# Fitting an antibody to a GIY-YIG domain-containing protein

The starting design is an antibody Fv that lays its heavy CDR-H3 loop across the strands of a GIY-YIG domain-containing protein. Acidic heavy chain residues face a positively charged target helix, while the light chain meets a neighbouring loop and strand. All structures and binding outcomes here are computed predictions, with nothing measured in an assay.

Target: MFYLYILQSESTGRFYVGHTEDLENRLLEHNRGESKSTRNRGPWRPVYSETFQNRADAQRREYEIKSKKSSESIKRIIRHQHKS

Starting design: VH: EVQLVESGGGLVQPGGSLRLSCAASGFTLNDYAFNWVRQAPGKGLEWVGEIIIDDSSSTTHYAESVKGRFTISRDDSKNSLYLQMNSLKTEDTAVYYCARSRIIYTPGDDYYIGMDPWGQGTTVTVSS VL: DIVMTQTPLSLSVTPGQPASISCKSSQSLVRRFGYTALNWVLQKPGQSPQRLIYELSRRSSGVPDRFSGSGSGTDFTLKISRVEAEDVGVYYCMQDYNGPTFGQGTKLEIK

A model of the two together, with the target as the first chain:
Amino acid sequence: MFYLYILQSESTGRFYVGHTEDLENRLLEHNRGESKSTRNRGPWRPVYSETFQNRADAQRREYEIKSKKSSESIKRIIRHQHKS
Amino acid sequence: EVQLVESGGGLVQPGGSLRLSCAASGFTLNDYAFNWVRQAPGKGLEWVGEIIIDDSSSTTHYAESVKGRFTISRDDSKNSLYLQMNSLKTEDTAVYYCARSRIIYTPGDDYYIGMDPWGQGTTVTVSS
Amino acid sequence: DIVMTQTPLSLSVTPGQPASISCKSSQSLVRRFGYTALNWVLQKPGQSPQRLIYELSRRSSGVPDRFSGSGSGTDFTLKISRVEAEDVGVYYCMQDYNGPTFGQGTKLEIK
């Protein structure tokens, strides 16, 4: 299974959007500073995810969300989550 | 440096009014909840109320003991919160603190992460 | 309201010895993604409260690793592995699952 996920920084309140096949391990990588885009801006916590059968669909969803360019749009996605 | 500073405490008679301020520095108010917490002399901590700030909107909630008498507001131009206290009673005598909580947005309900930082407190004495 | 009950209310400890404070909530504090909305706040003599531990076991910046938090959904423990003189004060557990509520406080003193 593949996941689209959204993290929120405890320190800055900013969102990070990504995809992975191992959400638990990916979160550890972010909080260890192993990703440039999230390094030194943690702690990070998962706040939203969607499940997909293939990577391409998770990547497409990630791109769609990133293109919105506003925290308001991301908050609306998070708050209107359908059970998956 | 992230900091909260309360002010506006003083001596007031029962039935009187007082406005407390909480000035924030080192961050903007957006995406935080702010709590007023009081401590009567020799007593523990008691939550008074909150203001939850999500972009341009805000929501307030109050402890039953102060509902209808206290009002929390914000002034973005001064990066400050206010606690307007009306119809004060002797049991409102306390040190009043403001404290910040990070809003975490989740499906269903948002929630908040701890109270950090706390201000230094401002003392309100309600006495005849 | 979620009721928070602390024990003991007072604790006297010889420097260098461990200390343990218990807190119980009237309902589960576990959130989505397994986060637990339980915090420990320390008020040193003459000072304002300061956050010590948040989200059950996460130490705030600058808090020594001799402090540790643990627990389940309703039963929580703050441990100090070796008490130092600077640790004196009143310790409060606090839930922020919904409208925040505090335990009664535990006063820690040095023998």

Numbering runs sequentially along each chain. Antibody residues are marked heavy or light, and unmarked residues belong to the target. Heavy D31, heavy D54 and heavy D55 gather around K75, heavy Y105 lies between F15 and the helix, and the light chain offers opposite charges to E10 and R45.

## The charged flanks

Q: Would you keep or drop the mutant with heavy D54Q, light F33Y and light R58H?

A: Drop it; predicted binding suffers badly. Heavy D54 forms salt bridges with K75 and R79, light R58 pairs with E10, and light F33 rests against P46, V47 and Y48. The mutant cannot be placed reliably, so lost charge pairing is only a plausible cause.

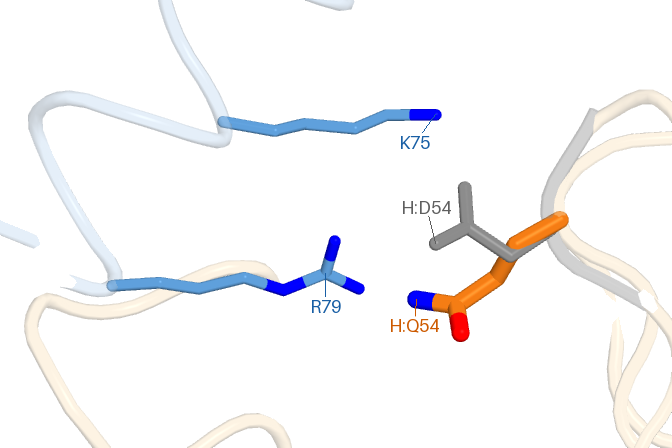
Heavy D54Q overlaid on the earlier pose near K75 and R79, with the old side chain gray, the new one orange and target residues blue. Throughout, dashed lines are the polar contacts of just the one model drawn; the text follows the consensus of the predictions, so the two can differ.

Q: Is the mutant with heavy I113L and light Y54W a stronger binder?

A: Yes, it is predicted to be stronger, and both replacements carry forward. The leucine keeps the isoleucine's contact with E10 but leaves R45. The tryptophan gives up a hydrogen bond to E10 and only grazes E10 and R45. Heavy R102 gains a backbone hydrogen bond at T12, but the contacts do not clearly explain the improvement.

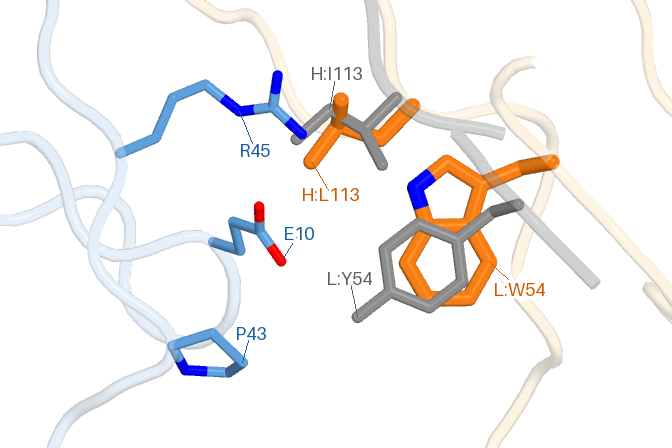
Heavy I113L and light Y54W beside E10, P43 and R45.

## CDR-H3 and its neighbours

Q: Up, down or flat: how do heavy D31Y and heavy Y105Q affect binding?

A: Sharply down, in the prediction. Heavy D31 pairs with K75, and the heavy Y105 ring lies against F15, K75 and R79. The mutant's pose is uncertain, but removing a charge and a broad aromatic surface probably loosens the hold on the helix.

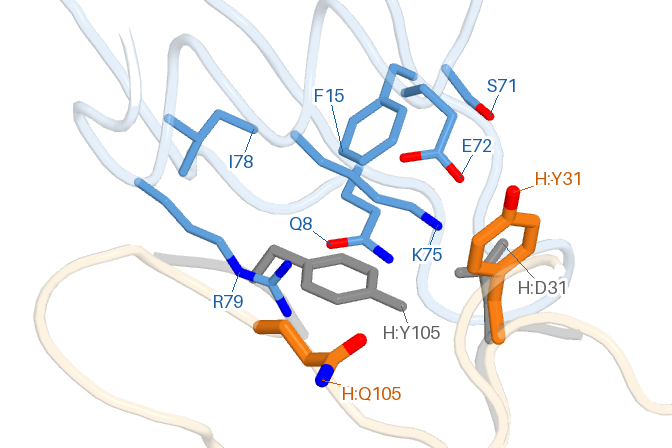
Heavy Y105Q and heavy D31Y overlaid on the earlier pose near Q8, F15, K75 and R79.

Q: Would you keep or drop heavy R102Q with light R58S?

A: Drop it; modelled binding is far weaker. Heavy R102 hydrogen bonds to the backbone of S11 and T12, while light R58 pairs with E10. No dependable pose emerges, though a short, neutral serine cannot supply that salt bridge.

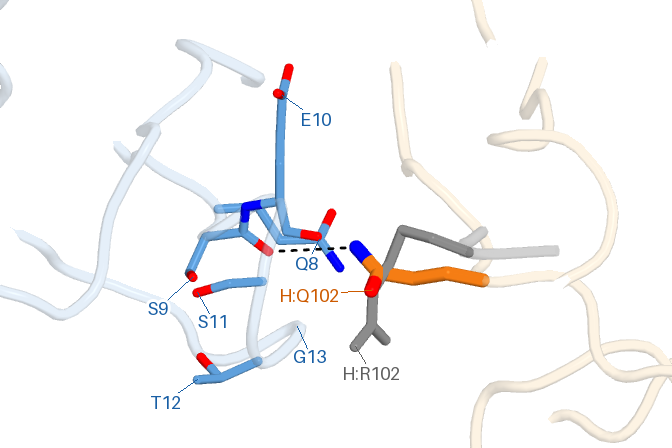
Heavy R102Q beside the target stretch from Q8 to G13.

Q: Do heavy L113F, light Y35R and light P100R make a stronger binder?

A: No, a much weaker one is predicted. Beforehand, heavy L113 sits against E10, light Y35 brushes R45 and P46, and light P100 has no lasting target contact. The new arrangement is unresolved; extra bulk or added positive charge near R45 could be responsible.

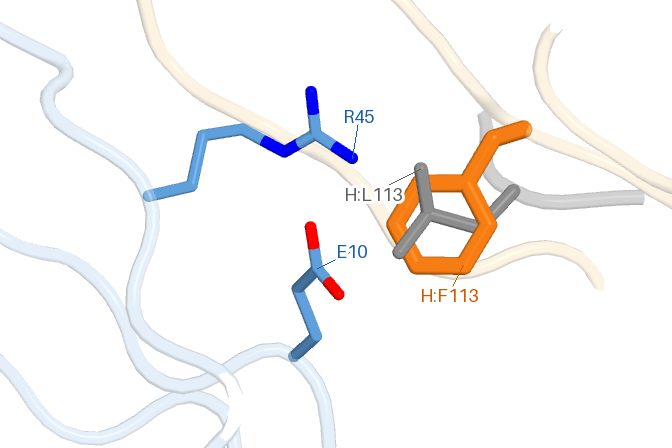
Heavy L113F beside E10 and R45.

Q: Does binding go up, down or stay flat with heavy P107L, heavy L113F and light E55R?

A: Computed binding goes far down. Heavy P107 normally touches Y48 and I78, heavy L113 meets E10, and light E55 pairs with R45. Reversing that last charge probably creates repulsion, although there is no trustworthy pose to confirm it.

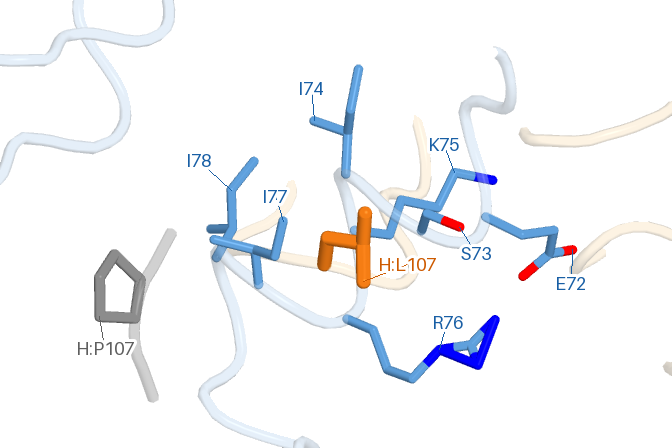
Heavy P107L overlaid on the earlier pose beside target residues E72 to I78.

Q: Would you keep or drop heavy I104E, heavy D110Q and light E55D?

A: Drop them; expected binding falls steeply. Heavy I104 lies against R45, which light E55 also engages, and heavy D110 pairs with R79. The mutant finds no convincing placement. An extra acid near R45 may not make up for lost nonpolar packing, a shorter light chain acid and a missing partner for R79.

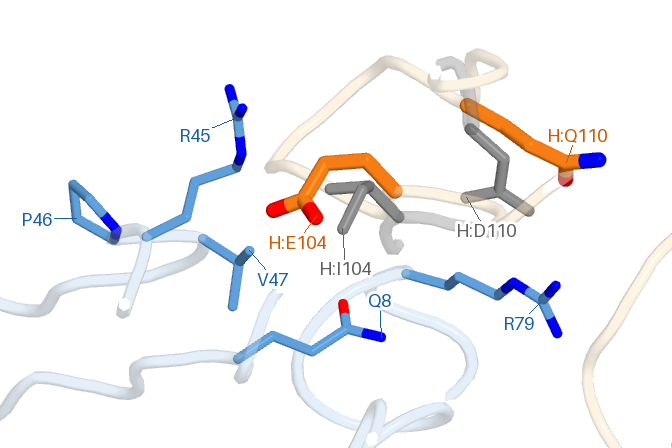
Heavy I104E and heavy D110Q overlaid on the earlier pose near Q8, R45, V47 and R79.

Q: Is the mutant with heavy Y112T and light W54Y a stronger binder?

A: Yes, modelled binding is stronger, making this the best design so far. The restored light Y54 presses against E10 and hydrogen bonds to it, where tryptophan made only glancing contact. A hydroxyl suits that carboxylate. Heavy position 112 makes no steady target contact in either form, but could contribute through loop shape.

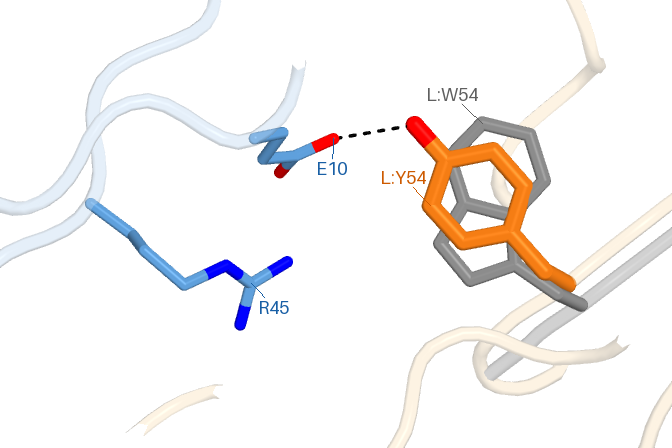
Light W54Y beside E10 and R45.

Q: Up, down or flat for heavy Y105D, heavy P107N and light Y35F?

A: Down, by a large predicted margin. These replacements remove the ring lying on F15, K75 and R79, the proline against Y48 and I78, and the hydroxyl of a tyrosine that skims R45 and P46. With the new pose unsettled, lost packing and a floppier loop are reasonable guesses.

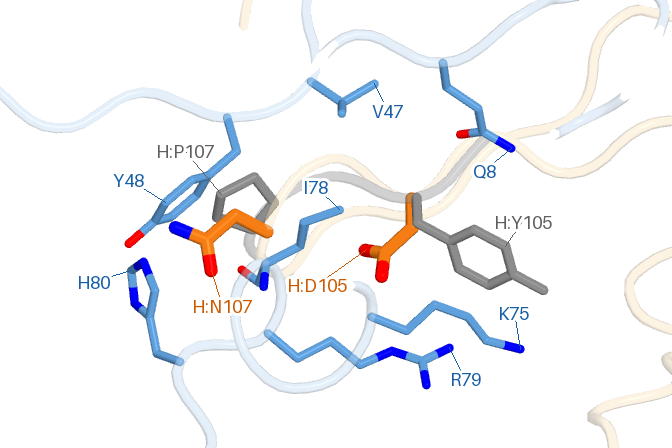
Heavy Y105D and heavy P107N overlaid on the earlier pose near Y48, K75, I78 and R79.

Q: Would you keep or drop heavy D54Q, heavy I104Y and light E55W?

A: Drop them; computed binding suffers greatly. The acids that pair with K75, R79 and R45 disappear, and a larger ring replaces the isoleucine against R45. Crowding may compound the lost attraction, but the mutant's contacts are too uncertain to say.

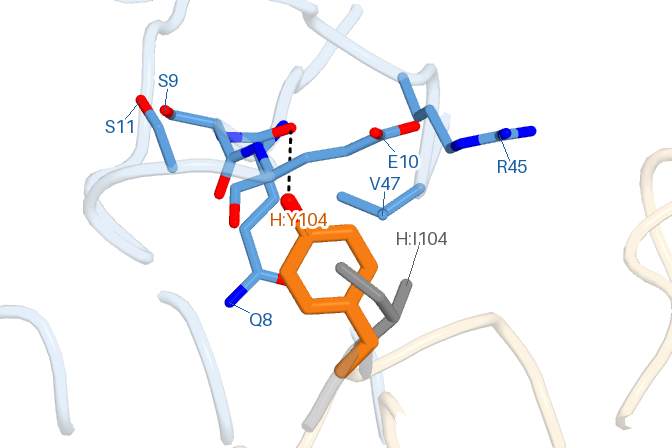
Heavy I104Y near Q8, E10, R45 and V47.

## The target loop around S11 and T12

Q: Does heavy R102S with light R58K give a stronger binder?

A: No, it is predicted to be far weaker. Lysine preserves the salt bridge to E10. Serine keeps a hydrogen bond to the E10 backbone but loses the arginine's contacts with T12 and G13. Elsewhere, heavy T106 leaves V47 and heavy Y32 gains a bond to the S11 backbone. Thinner loop coverage may matter, though it hardly explains so large a fall.

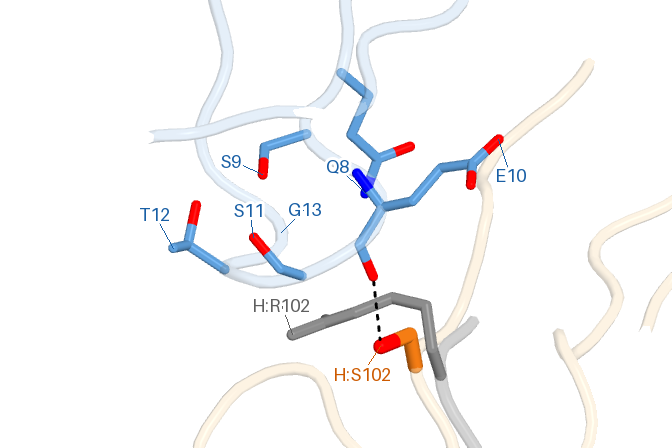
Heavy R102S beside target residues Q8 to G13.

Q: Up, down or flat: what do heavy R102V and heavy T106L do to binding?

A: Down, as modelled. Valine cannot make the arginine's hydrogen bonds and merely skims S9 through G13. Leucine gives up the threonine's contact with V47 and grazes I78 and R79. New hydrogen bonds from heavy D31 to S71 and heavy Y32 to T12 apparently fail to compensate.

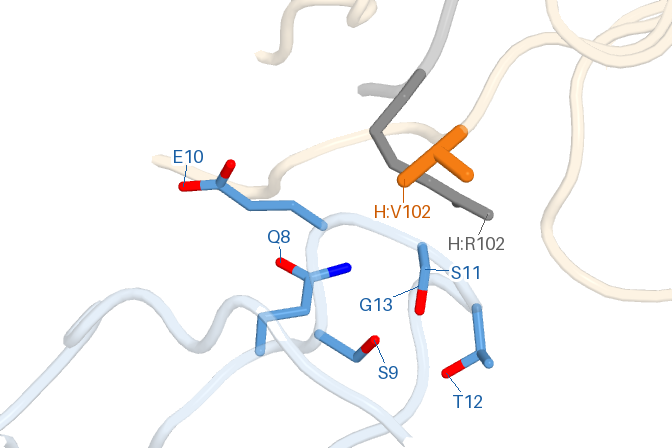
Heavy R102V beside target residues Q8 to G13.

Q: Would you keep or drop heavy D31N, heavy Y32N and heavy R102V?

A: Keep them; predicted binding improves, and this becomes the best design so far. Heavy N31 trades the K75 salt bridge for hydrogen bonds to K75 and the G13 backbone. Heavy N32 bonds to the T12 backbone, where tyrosine only brushed S11. Heavy V102 loses the arginine's backbone bonds but settles against E10, while heavy F27 reaches T12 and heavy R100 bonds to S11.

The same valine appears in the previous mutant, so its company seems to matter. Here, small amides may take over the job of holding the target's backbone.

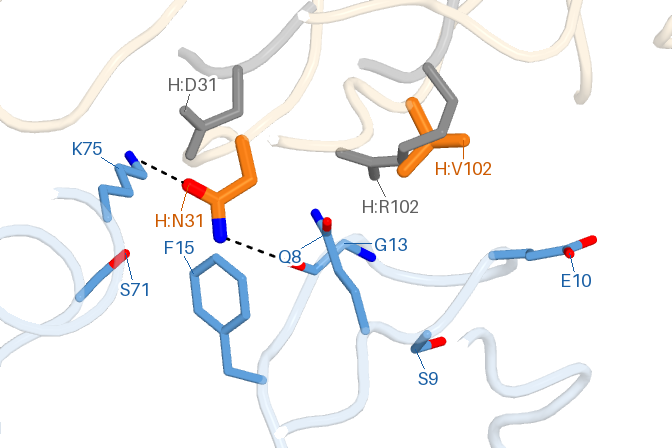
Heavy R102V and heavy D31N near E10, G13, S71 and K75.

Q: Is the mutant with heavy N32Y and heavy D110S a stronger binder?

A: No, computed binding is much weaker. Tyrosine keeps the T12 hydrogen bond and adds packing there, but heavy F27 loses T12 and heavy N31 loses G13, suggesting that the ring displaces its neighbours. Serine also forfeits the salt bridge to R79. Either replacement could drive the loss.

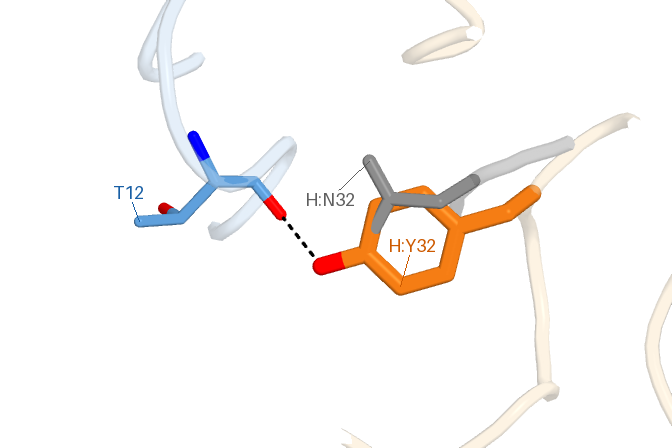
Heavy N32Y beside T12.

Q: Up, down or flat for heavy N32S, heavy P107T and heavy L113K?

A: Far down, by prediction. In the best design so far, heavy N32 bonds to T12, heavy P107 rests on H80, and heavy L113 touches E10 and R45. The mutant has no reliable pose. Serine may fall short of the backbone, and lysine may sit poorly beside the positive R45.

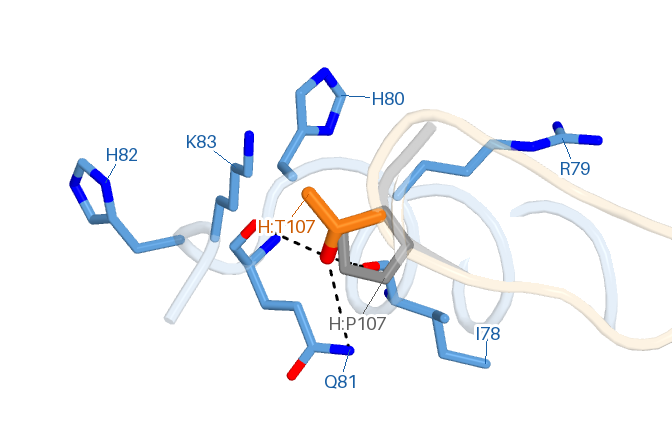
Heavy P107T beside target residues I78 to K83.

## The target helix and the CDR-H1 rim

Q: Would you keep or drop heavy T28P with heavy T106S?

A: Either way; predicted binding hardly shifts, and neither replacement carries forward. Proline adds contact with R14 where threonine had nothing steady, and heavy S106 brushes I78 and R79 just as its predecessor does. An added contact need not bring a net gain.

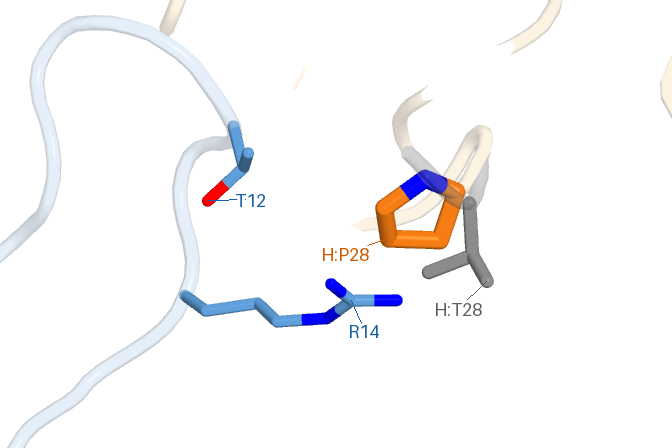
Heavy T28P beside T12 and R14.

Q: Do heavy D54I, light E55D and light R58Y make a stronger binder?

A: No, the modelled binder is far weaker. Isoleucine loses the salt bridges to K75 and R79 and only grazes E72. The shorter aspartate scarcely reaches R45, and tyrosine abandons E10. Heavy D55 shifts from K75 toward S71 and E72, and heavy Y105 loses some helix contacts. Broken charge pairing on both flanks is the likely cause.

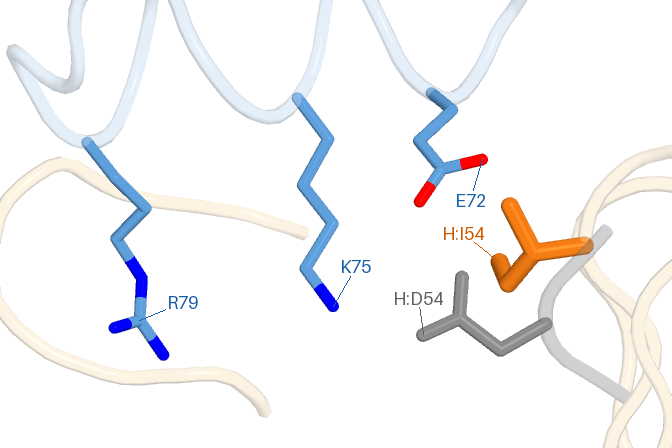
Heavy D54I beside E72, K75 and R79.

Q: Up, down or flat: how do heavy N30D and heavy T106G affect binding?

A: Down, in the prediction. Heavy D30 retains the hydrogen bond to S71 and adds a salt bridge to K75, but heavy D55 and heavy Y105 lose their polar links to that lysine, which suggests competition. Glycine still skims I78 and R79, though it may loosen the loop.

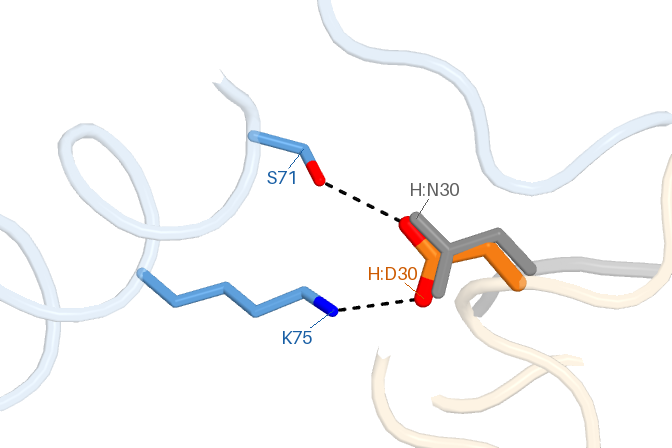
Heavy N30D beside S71 and K75.

## The whole interface

The best design overall carries heavy D31N, heavy Y32N, heavy R102V, heavy Y112T and heavy I113L, with the light chain back at its starting sequence. It is predicted to bind far better than the start, with a confidently modelled interface.

Final design: VH: EVQLVESGGGLVQPGGSLRLSCAASGFTLNNNAFNWVRQAPGKGLEWVGEIIIDDSSSTTHYAESVKGRFTISRDDSKNSLYLQMNSLKTEDTAVYYCARSVIIYTPGDDYTLGMDPWGQGTTVTVSS VL: DIVMTQTPLSLSVTPGQPASISCKSSQSLVRRFGYTALNWVLQKPGQSPQRLIYELSRRSSGVPDRFSGSGSGTDFTLKISRVEAEDVGVYYCMQDYNGPTFGQGTKLEIK

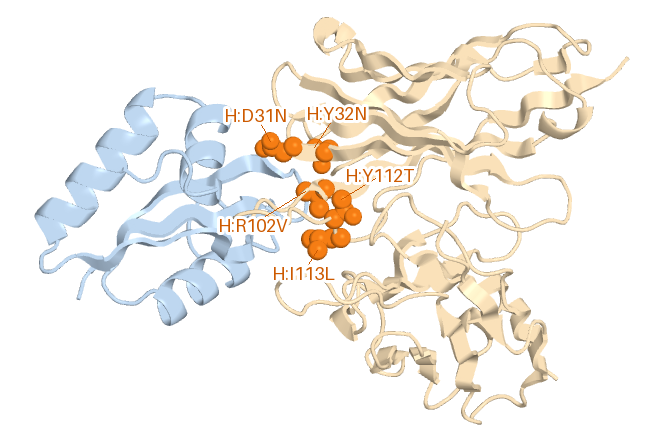
The final complex, with the target pale blue, the binder pale orange and side chains that differ from the start as orange spheres.

At the target helix, the predictions favor acids at heavy 54 and heavy 110 to meet K75 and R79, with tyrosine at heavy 105 covering F15 and the helix face and proline at heavy 107. The backbones of heavy I103 and heavy Y105 tie the loop to Q8.

Around E10 and R45, they favor glutamate at light 55, arginine at light 58 and tyrosine at light 54, backed by aliphatic side chains at heavy 104 and heavy 113. Along the target loop, they favor asparagines at heavy 31 and heavy 32 to bond with the backbone, combined with a compact valine at heavy 102.

Because every mutant combines replacements, these preferences are inferences. The predictions argue against stripping the charges at heavy 54, heavy 110, light 55 or light 58, removing the heavy Y105 ring, crowding R45 with bulky or positive groups, and adding another acid beside an already well-partnered K75.